The surface this antibody Fv covered on its target, a DVU0772 family protein from Desulfocurvus, took in an acid-rich loop near the N-terminus, the edge of a neighbouring loop and one face of a C-terminal helix. All complexes and binding effects described here were computed, not measured.

Target sequence: MSQLNQFRNLHIDWDMEPADAVALYLEWGNSGYGGSYENRVKSRNDVSNYFVVYNWEDGPTVCLVRRTMEGAEDLACLRPPADIRRRFEQEVGGNKGVYPINGEIRGWLEKELYN

Starting design: VH: EVQLQQSGPELVKPGASVKMSCKASGYTFTDYSMHWVKQKPGQGLEWIGYISPESGITKYNEKFKGKATLTSDKSSSTAYMELSSLTSEDSAVYYCARRSPFSYWGQGTLVTVSA VL: DIVMTQSPATLSVTPGDRVSLSCRASQSVGAYLHWYRQKSHESPRLLIKYVSRSVSGIPSRFSGSGSGSDFTLSINSVEPEDVGVYYCQNTFQLPLTFGSGTKLEIK

Numbering ran sequentially along each chain, not by an antibody scheme. Each variant was compared with the parent sequence, the best design up to that point.

The first variant put glutamate in place of heavy-chain Ile57, which rested against target Glu110, and isoleucine in place of light-chain Tyr32, which hydrogen-bonded to target Asp13. Given these swaps, the model expected diminished binding and found no reliable pose. Glutamate may have repelled Glu110, and isoleucine offered Asp13 no polar partner.

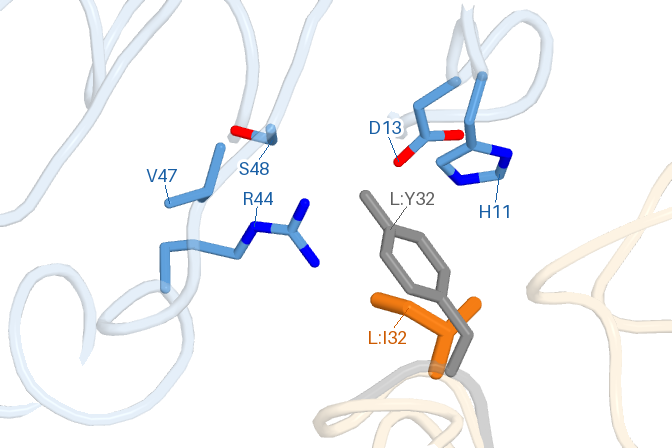
Isoleucine in place of light-chain Tyr32, overlaid on the parent pose near target Asp13 and Ser48, with the old side chain gray, the new one orange and target residues blue. Throughout, dashed lines are the polar contacts of just the one model drawn; only those that persist from model to model count as bonds in the text.

Next came glycine in place of heavy-chain Asp31, aspartate in place of heavy-chain Ser52 and serine in place of light-chain Ala31. Asp31 had hydrogen-bonded to the target's Gly103 backbone and Ser52 to its Glu110, while Ala31 grazed its Asp46. The predicted call was reduced binding, with placement uncertain. An acid facing Glu110 was one plausible cause.

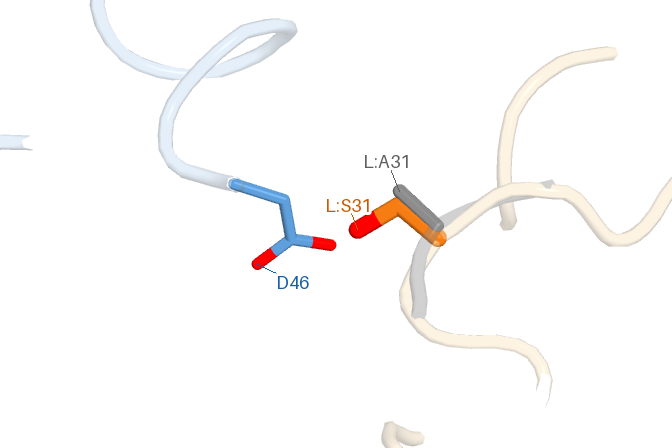
Serine in place of light-chain Ala31, overlaid on the parent pose by target Asp46.

Another variant had glutamine in place of heavy-chain Ser55, arginine in place of heavy-chain Ile57 and glutamine in place of light-chain Tyr32. Ser55, in CDR-H2, had lain against target Gly107 and hydrogen-bonded to Glu110; the others touched target Glu110 and Asp13, respectively. Binding was predicted to be weaker, and no clear pose emerged. Glutamine may have been too long for serine's spot against the helix.

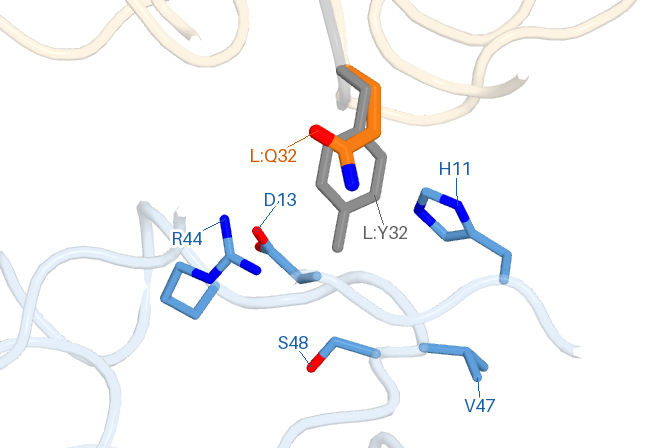
Glutamine in place of light-chain Tyr32, overlaid on the parent pose near target His11 and Asp13.

Tyrosine in place of heavy-chain Glu54, which covered target Gly103, Glu104 and Gly107, was paired with asparagine in place of light-chain Tyr50, which brushed target Asp13 and Met16. This variant probably bound worse, by the model's estimate. Its pose was unresolved, so contacts offered no explanation.

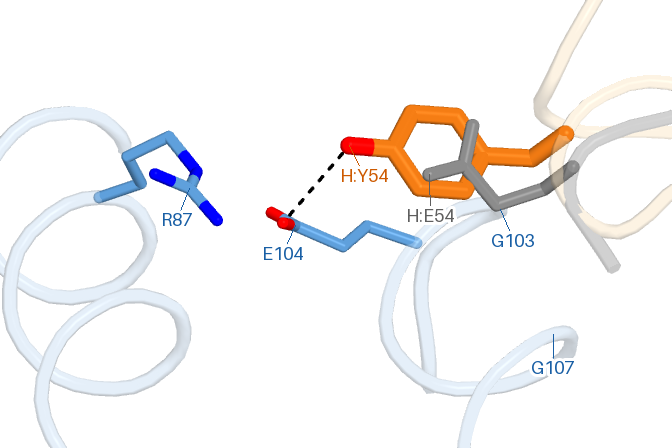
Tyrosine in place of heavy-chain Glu54, with target Gly103, Glu104 and Gly107.

Tyrosines then went in place of heavy-chain Thr30, Ser33 and Ser52. Thr30 had skimmed target Gly103, Ser33 had skimmed target Asp15 and Arg106, and Ser52 had bonded to target Glu110. With these applied, contact was expected to weaken. The Fv could not be placed reliably, perhaps because the rings crowded the helix face.

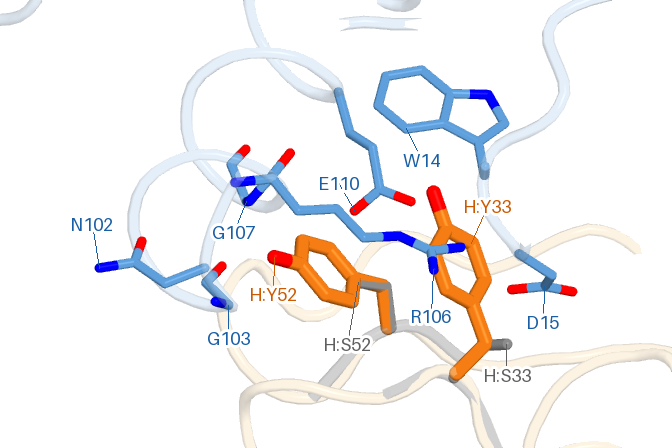
Tyrosines in place of heavy-chain Ser33 and Ser52, overlaid on the parent pose near target Asp15, Arg106 and Glu110.

The next variant carried proline in place of heavy-chain Ser55, isoleucine in place of heavy-chain Ser100 and aspartate in place of light-chain Tyr50. The serines had bonded to target Glu110 and, through the binder's backbone, Asp15; Tyr50 lay near target Asp13. The model expected diminished binding and left the pose in doubt. Proline lacked serine's hydroxyl, and aspartate likely clashed in charge with the acidic loop.

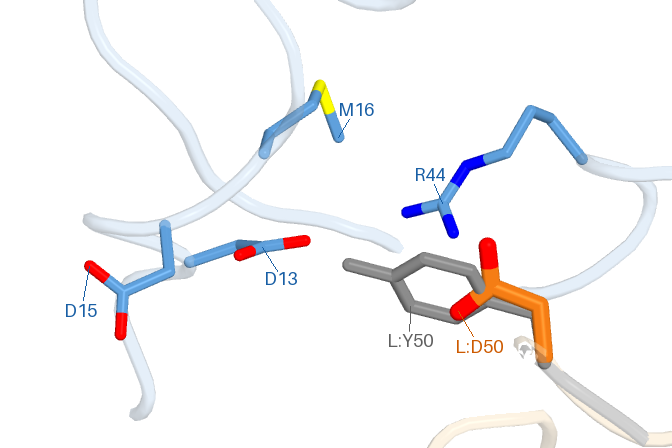
Aspartate in place of light-chain Tyr50, overlaid on the parent pose near target Asp13 and Met16.

Aspartate in place of heavy-chain Ser52, the partner of target Glu110, returned with glycine in place of heavy-chain Arg99 and leucine in place of light-chain Phe92. Arg99, in CDR-H3, had touched target Glu17 and bonded to the Asp15 backbone, and Phe92's backbone had bonded to target His11. The prediction was reduced binding, without a dependable pose. Adding an acid and removing a base probably suited this negative surface poorly.

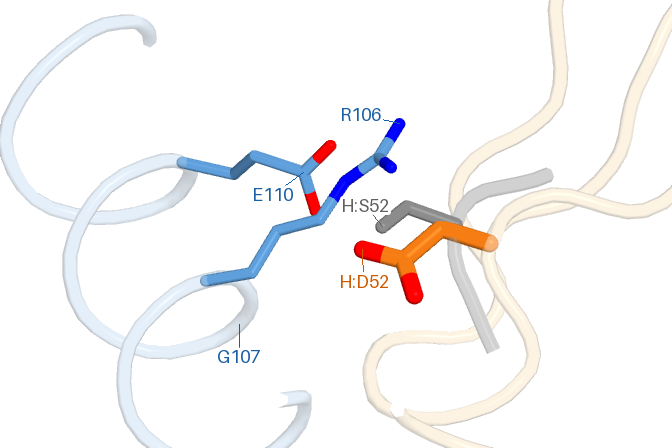
Aspartate in place of heavy-chain Ser52, with target Arg106, Gly107 and Glu110.

Serine in place of heavy-chain Thr30, near target Gly103, was combined with phenylalanine in place of light-chain Tyr32 and lysine in place of light-chain Arg53. Tyr32 had bonded to target Asp13, and Arg53 had formed a salt bridge with target Asp20. These swaps were predicted to loosen binding, and the pose was uncertain. Though all were conservative, phenylalanine's missing hydroxyl may have left Asp13 unpartnered.

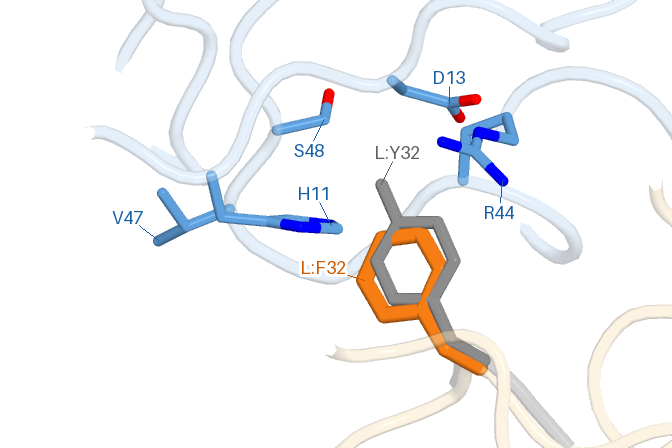
Phenylalanine in place of light-chain Tyr32, overlaid on the parent pose near target Asp13 and Val47.

Histidine in place of heavy-chain Tyr50, which grazed target Arg106 and Glu110, came with methionine in place of light-chain Tyr32, beside target Asp13. The modelled variant probably bound worse and had no settled position. Methionine could not donate a hydrogen bond to Asp13, which may have contributed.

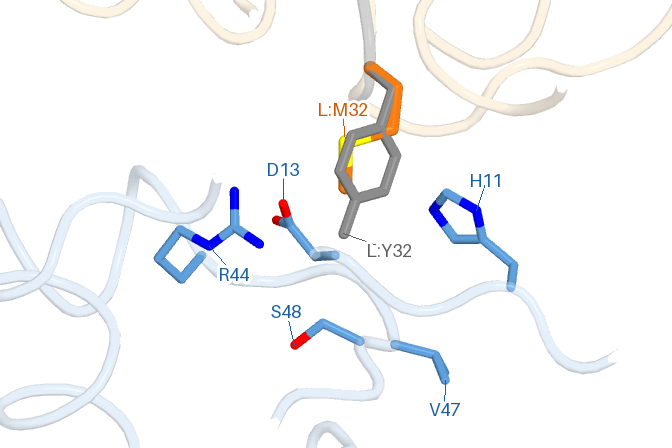
Methionine in place of light-chain Tyr32, overlaid on the parent pose near target Asp13 and Ser48.

Aspartate in place of heavy-chain Ser52 was then paired with histidine in place of light-chain Tyr32, altering the partners of target Glu110 and Asp13. Contact was expected to weaken, and no trustworthy pose formed. Repulsion from Glu110 was again plausible, and histidine, shorter and mostly neutral, may have served Asp13 poorly.

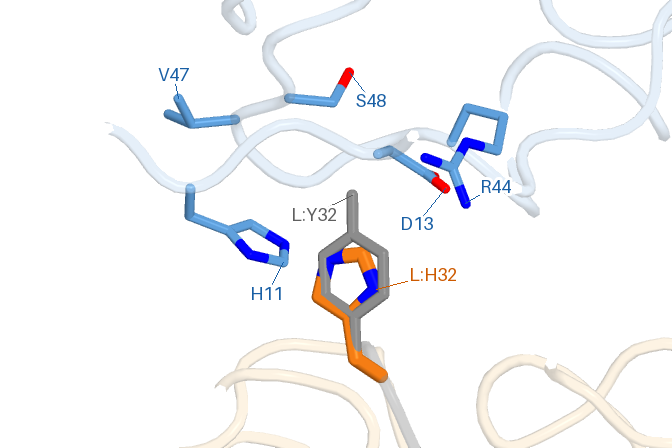
Histidine in place of light-chain Tyr32, overlaid on the parent pose near target His11 and Asp13.

Isoleucine went in place of light-chain Lys49, a framework residue without steady target contact, and phenylalanine in place of light-chain Arg53, which paired with target Asp20. The model expected diminished binding and could not settle the complex. Both swaps removed positive charge near an acidic patch, a likely cost.

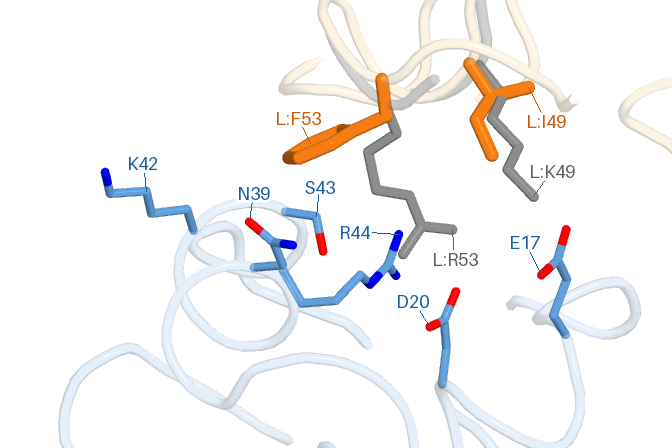
Isoleucine in place of light-chain Lys49 and phenylalanine in place of light-chain Arg53, overlaid on the parent pose near target Glu17 and Asp20.

The next variant had isoleucine in place of heavy-chain Thr30, glycine in place of heavy-chain Ser52 and lysine in place of light-chain Tyr32. The old residues had grazed target Gly103 and bonded to target Glu110 and Asp13, respectively. The predicted call was greatly enhanced binding, and this became the parent sequence.

Light-chain Lys32 formed a salt bridge with target Asp13 and a hydrogen bond to Ser48, supplying a full positive charge that earlier replacements lacked. Heavy-chain Ile30 settled against target Gly103, while Gly52 only skimmed target Arg106. Heavy-chain Ser33 gained hydrogen bonds to target Asp15 and Arg106, and heavy-chain His35 bonded to Asp15. Heavy-chain Asp31 and Glu54 lost their packing against target Gly103 and Glu104, respectively. Glycine may have let the heavy chain reseat, but no swap was tested alone.

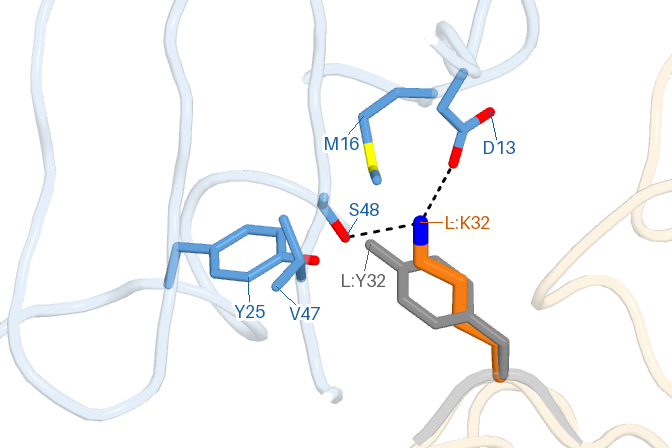
Lysine in place of light-chain Tyr32 near target Asp13, Val47 and Ser48, with the earlier binder overlaid on the variant's pose.

On this parent sequence, isoleucine went in place of heavy-chain Ser55, which lay against target Gly107 and bonded to Glu110, and alanine in place of light-chain Val55, which had no steady contact. Binding was predicted to be much weaker, with no reliable pose. Isoleucine probably crowded the helix while giving up the hydrogen bond.

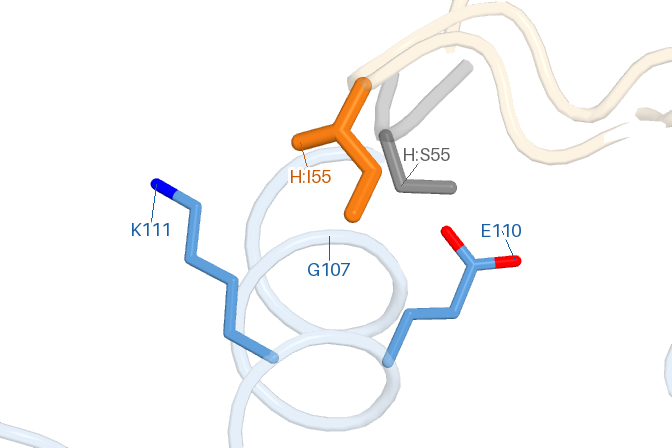
Isoleucine in place of heavy-chain Ser55, with target Gly107, Glu110 and Lys111.

Valine in place of heavy-chain Tyr50, which brushed target Trp14 and Arg106, accompanied arginine in place of heavy-chain Ser55, against target Gly107 and Glu110. This variant probably bound far worse, by prediction, and its placement was unclear. Arginine's charge complemented Glu110, but its bulk may not have fitted.

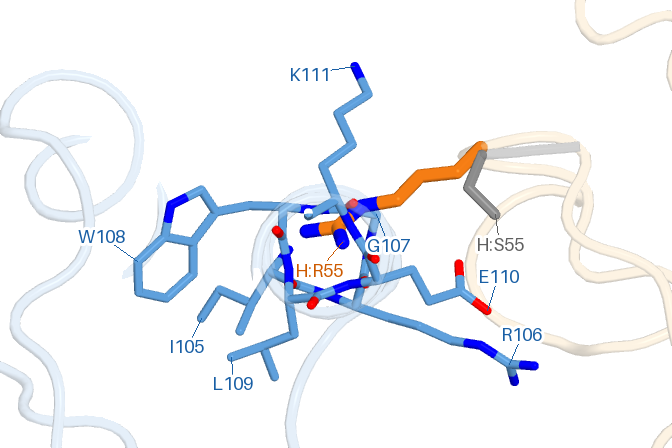
Arginine in place of heavy-chain Ser55, overlaid on the parent pose near target Gly107, Glu110 and Lys111.

Arginine in place of heavy-chain Ser55 was tried again, with valine in place of light-chain Gly30, which skimmed target Asp46. Contact was expected to weaken sharply, and the pose stayed unresolved. The recurring losses suggested that position 55 needed a small polar residue, though it was never swapped alone.

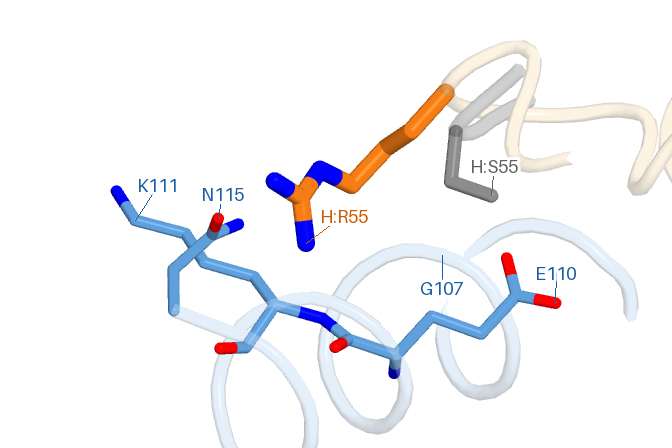
Arginine in place of heavy-chain Ser55, with target Gly107, Glu110, Lys111 and Asn115.

Valine in place of heavy-chain Ile30 and phenylalanine in place of heavy-chain Tyr50 came with leucine in place of light-chain Gly30. Ile30 had rested on target Gly103, Tyr50 had brushed target Trp14 and Arg106, and Gly30 had grazed target Asp46. The model expected greatly diminished binding and gave no firm pose. These light contacts explained little, although CDR-L1 may have needed glycine's small size or flexibility.

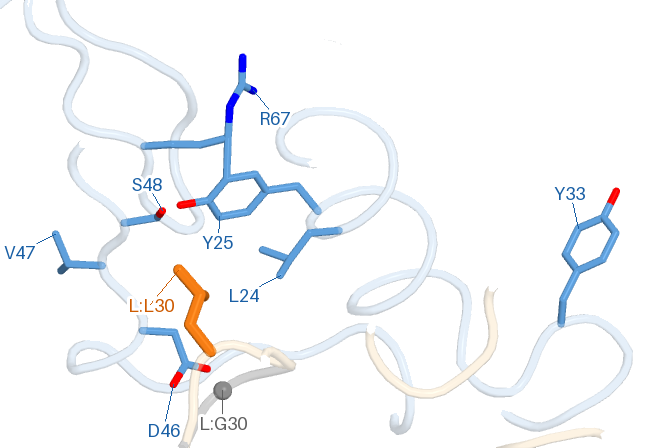
Leucine in place of light-chain Gly30, with target Tyr25, Asp46 and Val47.

Aspartate went in place of heavy-chain Ser103, which had no steady contact, and histidine in place of light-chain Phe92, which touched target Asn45 and bonded through its backbone to target His11. The predicted call was enhanced binding, and both swaps joined the parent sequence. His92 kept the backbone bond but left Asn45, heavy-chain Asp103 made no steady contact, and heavy-chain His35 lost its bond to target Asp15. The contacts did not explain the gain.

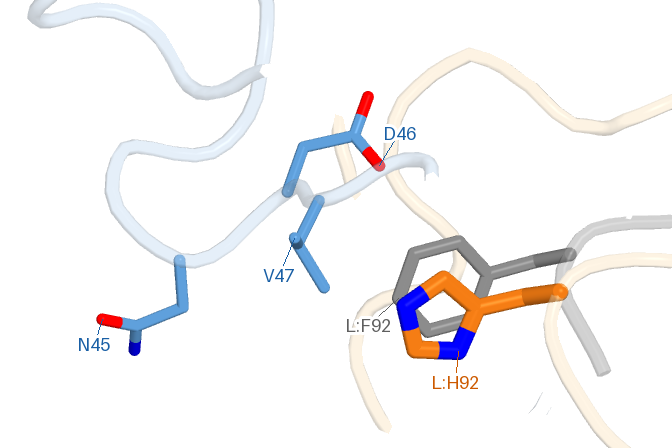
Histidine in place of light-chain Phe92, with target Asn45, Asp46 and Val47.

Leucine in place of heavy-chain Tyr32, which grazed target Asp15 and Arg106, was paired with arginine in place of light-chain Tyr50, by now resting on target Met16 and Asp20. Binding was predicted to be tighter, and both swaps were kept. Leu32 made the same slight contacts, while Arg50 traded its packing for a salt bridge with target Asp46. Positive charge plausibly suited this spot better than the earlier asparagine or aspartate, though leucine's share was unknown.

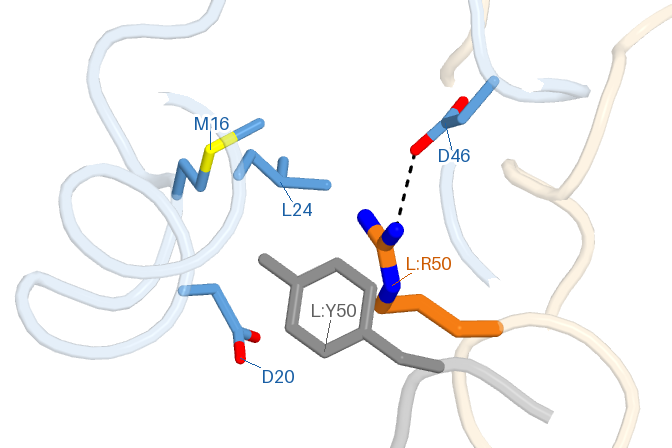
Arginine in place of light-chain Tyr50, with target Met16, Asp20, Leu24 and Asp46.

That variant was the best overall, with a confidently modelled interface and far better predicted binding than the start. It carried heavy-chain Ile30, Leu32, Gly52 and Asp103, and light-chain Lys32, Arg50 and His92.

Final design: VH: EVQLQQSGPELVKPGASVKMSCKASGYTFIDLSMHWVKQKPGQGLEWIGYIGPESGITKYNEKFKGKATLTSDKSSSTAYMELSSLTSEDSAVYYCARRSPFDYWGQGTLVTVSA VL: DIVMTQSPATLSVTPGDRVSLSCRASQSVGAKLHWYRQKSHESPRLLIKRVSRSVSGIPSRFSGSGSGSDFTLSINSVEPEDVGVYYCQNTHQLPLTFGSGTKLEIK

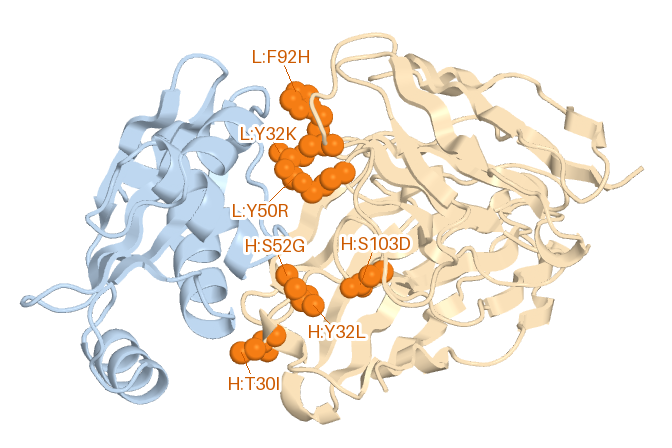
The whole final complex, with the target pale blue, the binder pale orange and side chains that differ from the start as orange spheres.

Taken together, the predictions favored long, positive light-chain side chains facing the target's acids: Lys32 at Asp13, Lys49 at Glu17, Arg50 at Asp46 and Arg53 at Asp20. Target Asp15 was held by heavy-chain Ser33, Arg99 and the Ser100 backbone, with Ser33 also reaching target Arg106. Against the target helix, the predictions favored small heavy-chain residues, with glycine at 52 and Ser55 bonding to Glu110. Hydrophobic packing flanked them, with heavy-chain Ile30 on target Gly103 and Ile57 on target Glu110 and Tyr114.

The predictions disfavored new acids opposite target Glu110 or the acidic loop, uncharged replacements for light-chain Tyr32, removal of the basic residues, and added bulk at heavy-chain 52 and 55 or light-chain 30. Because swaps always came in groups, each preference remained an inference.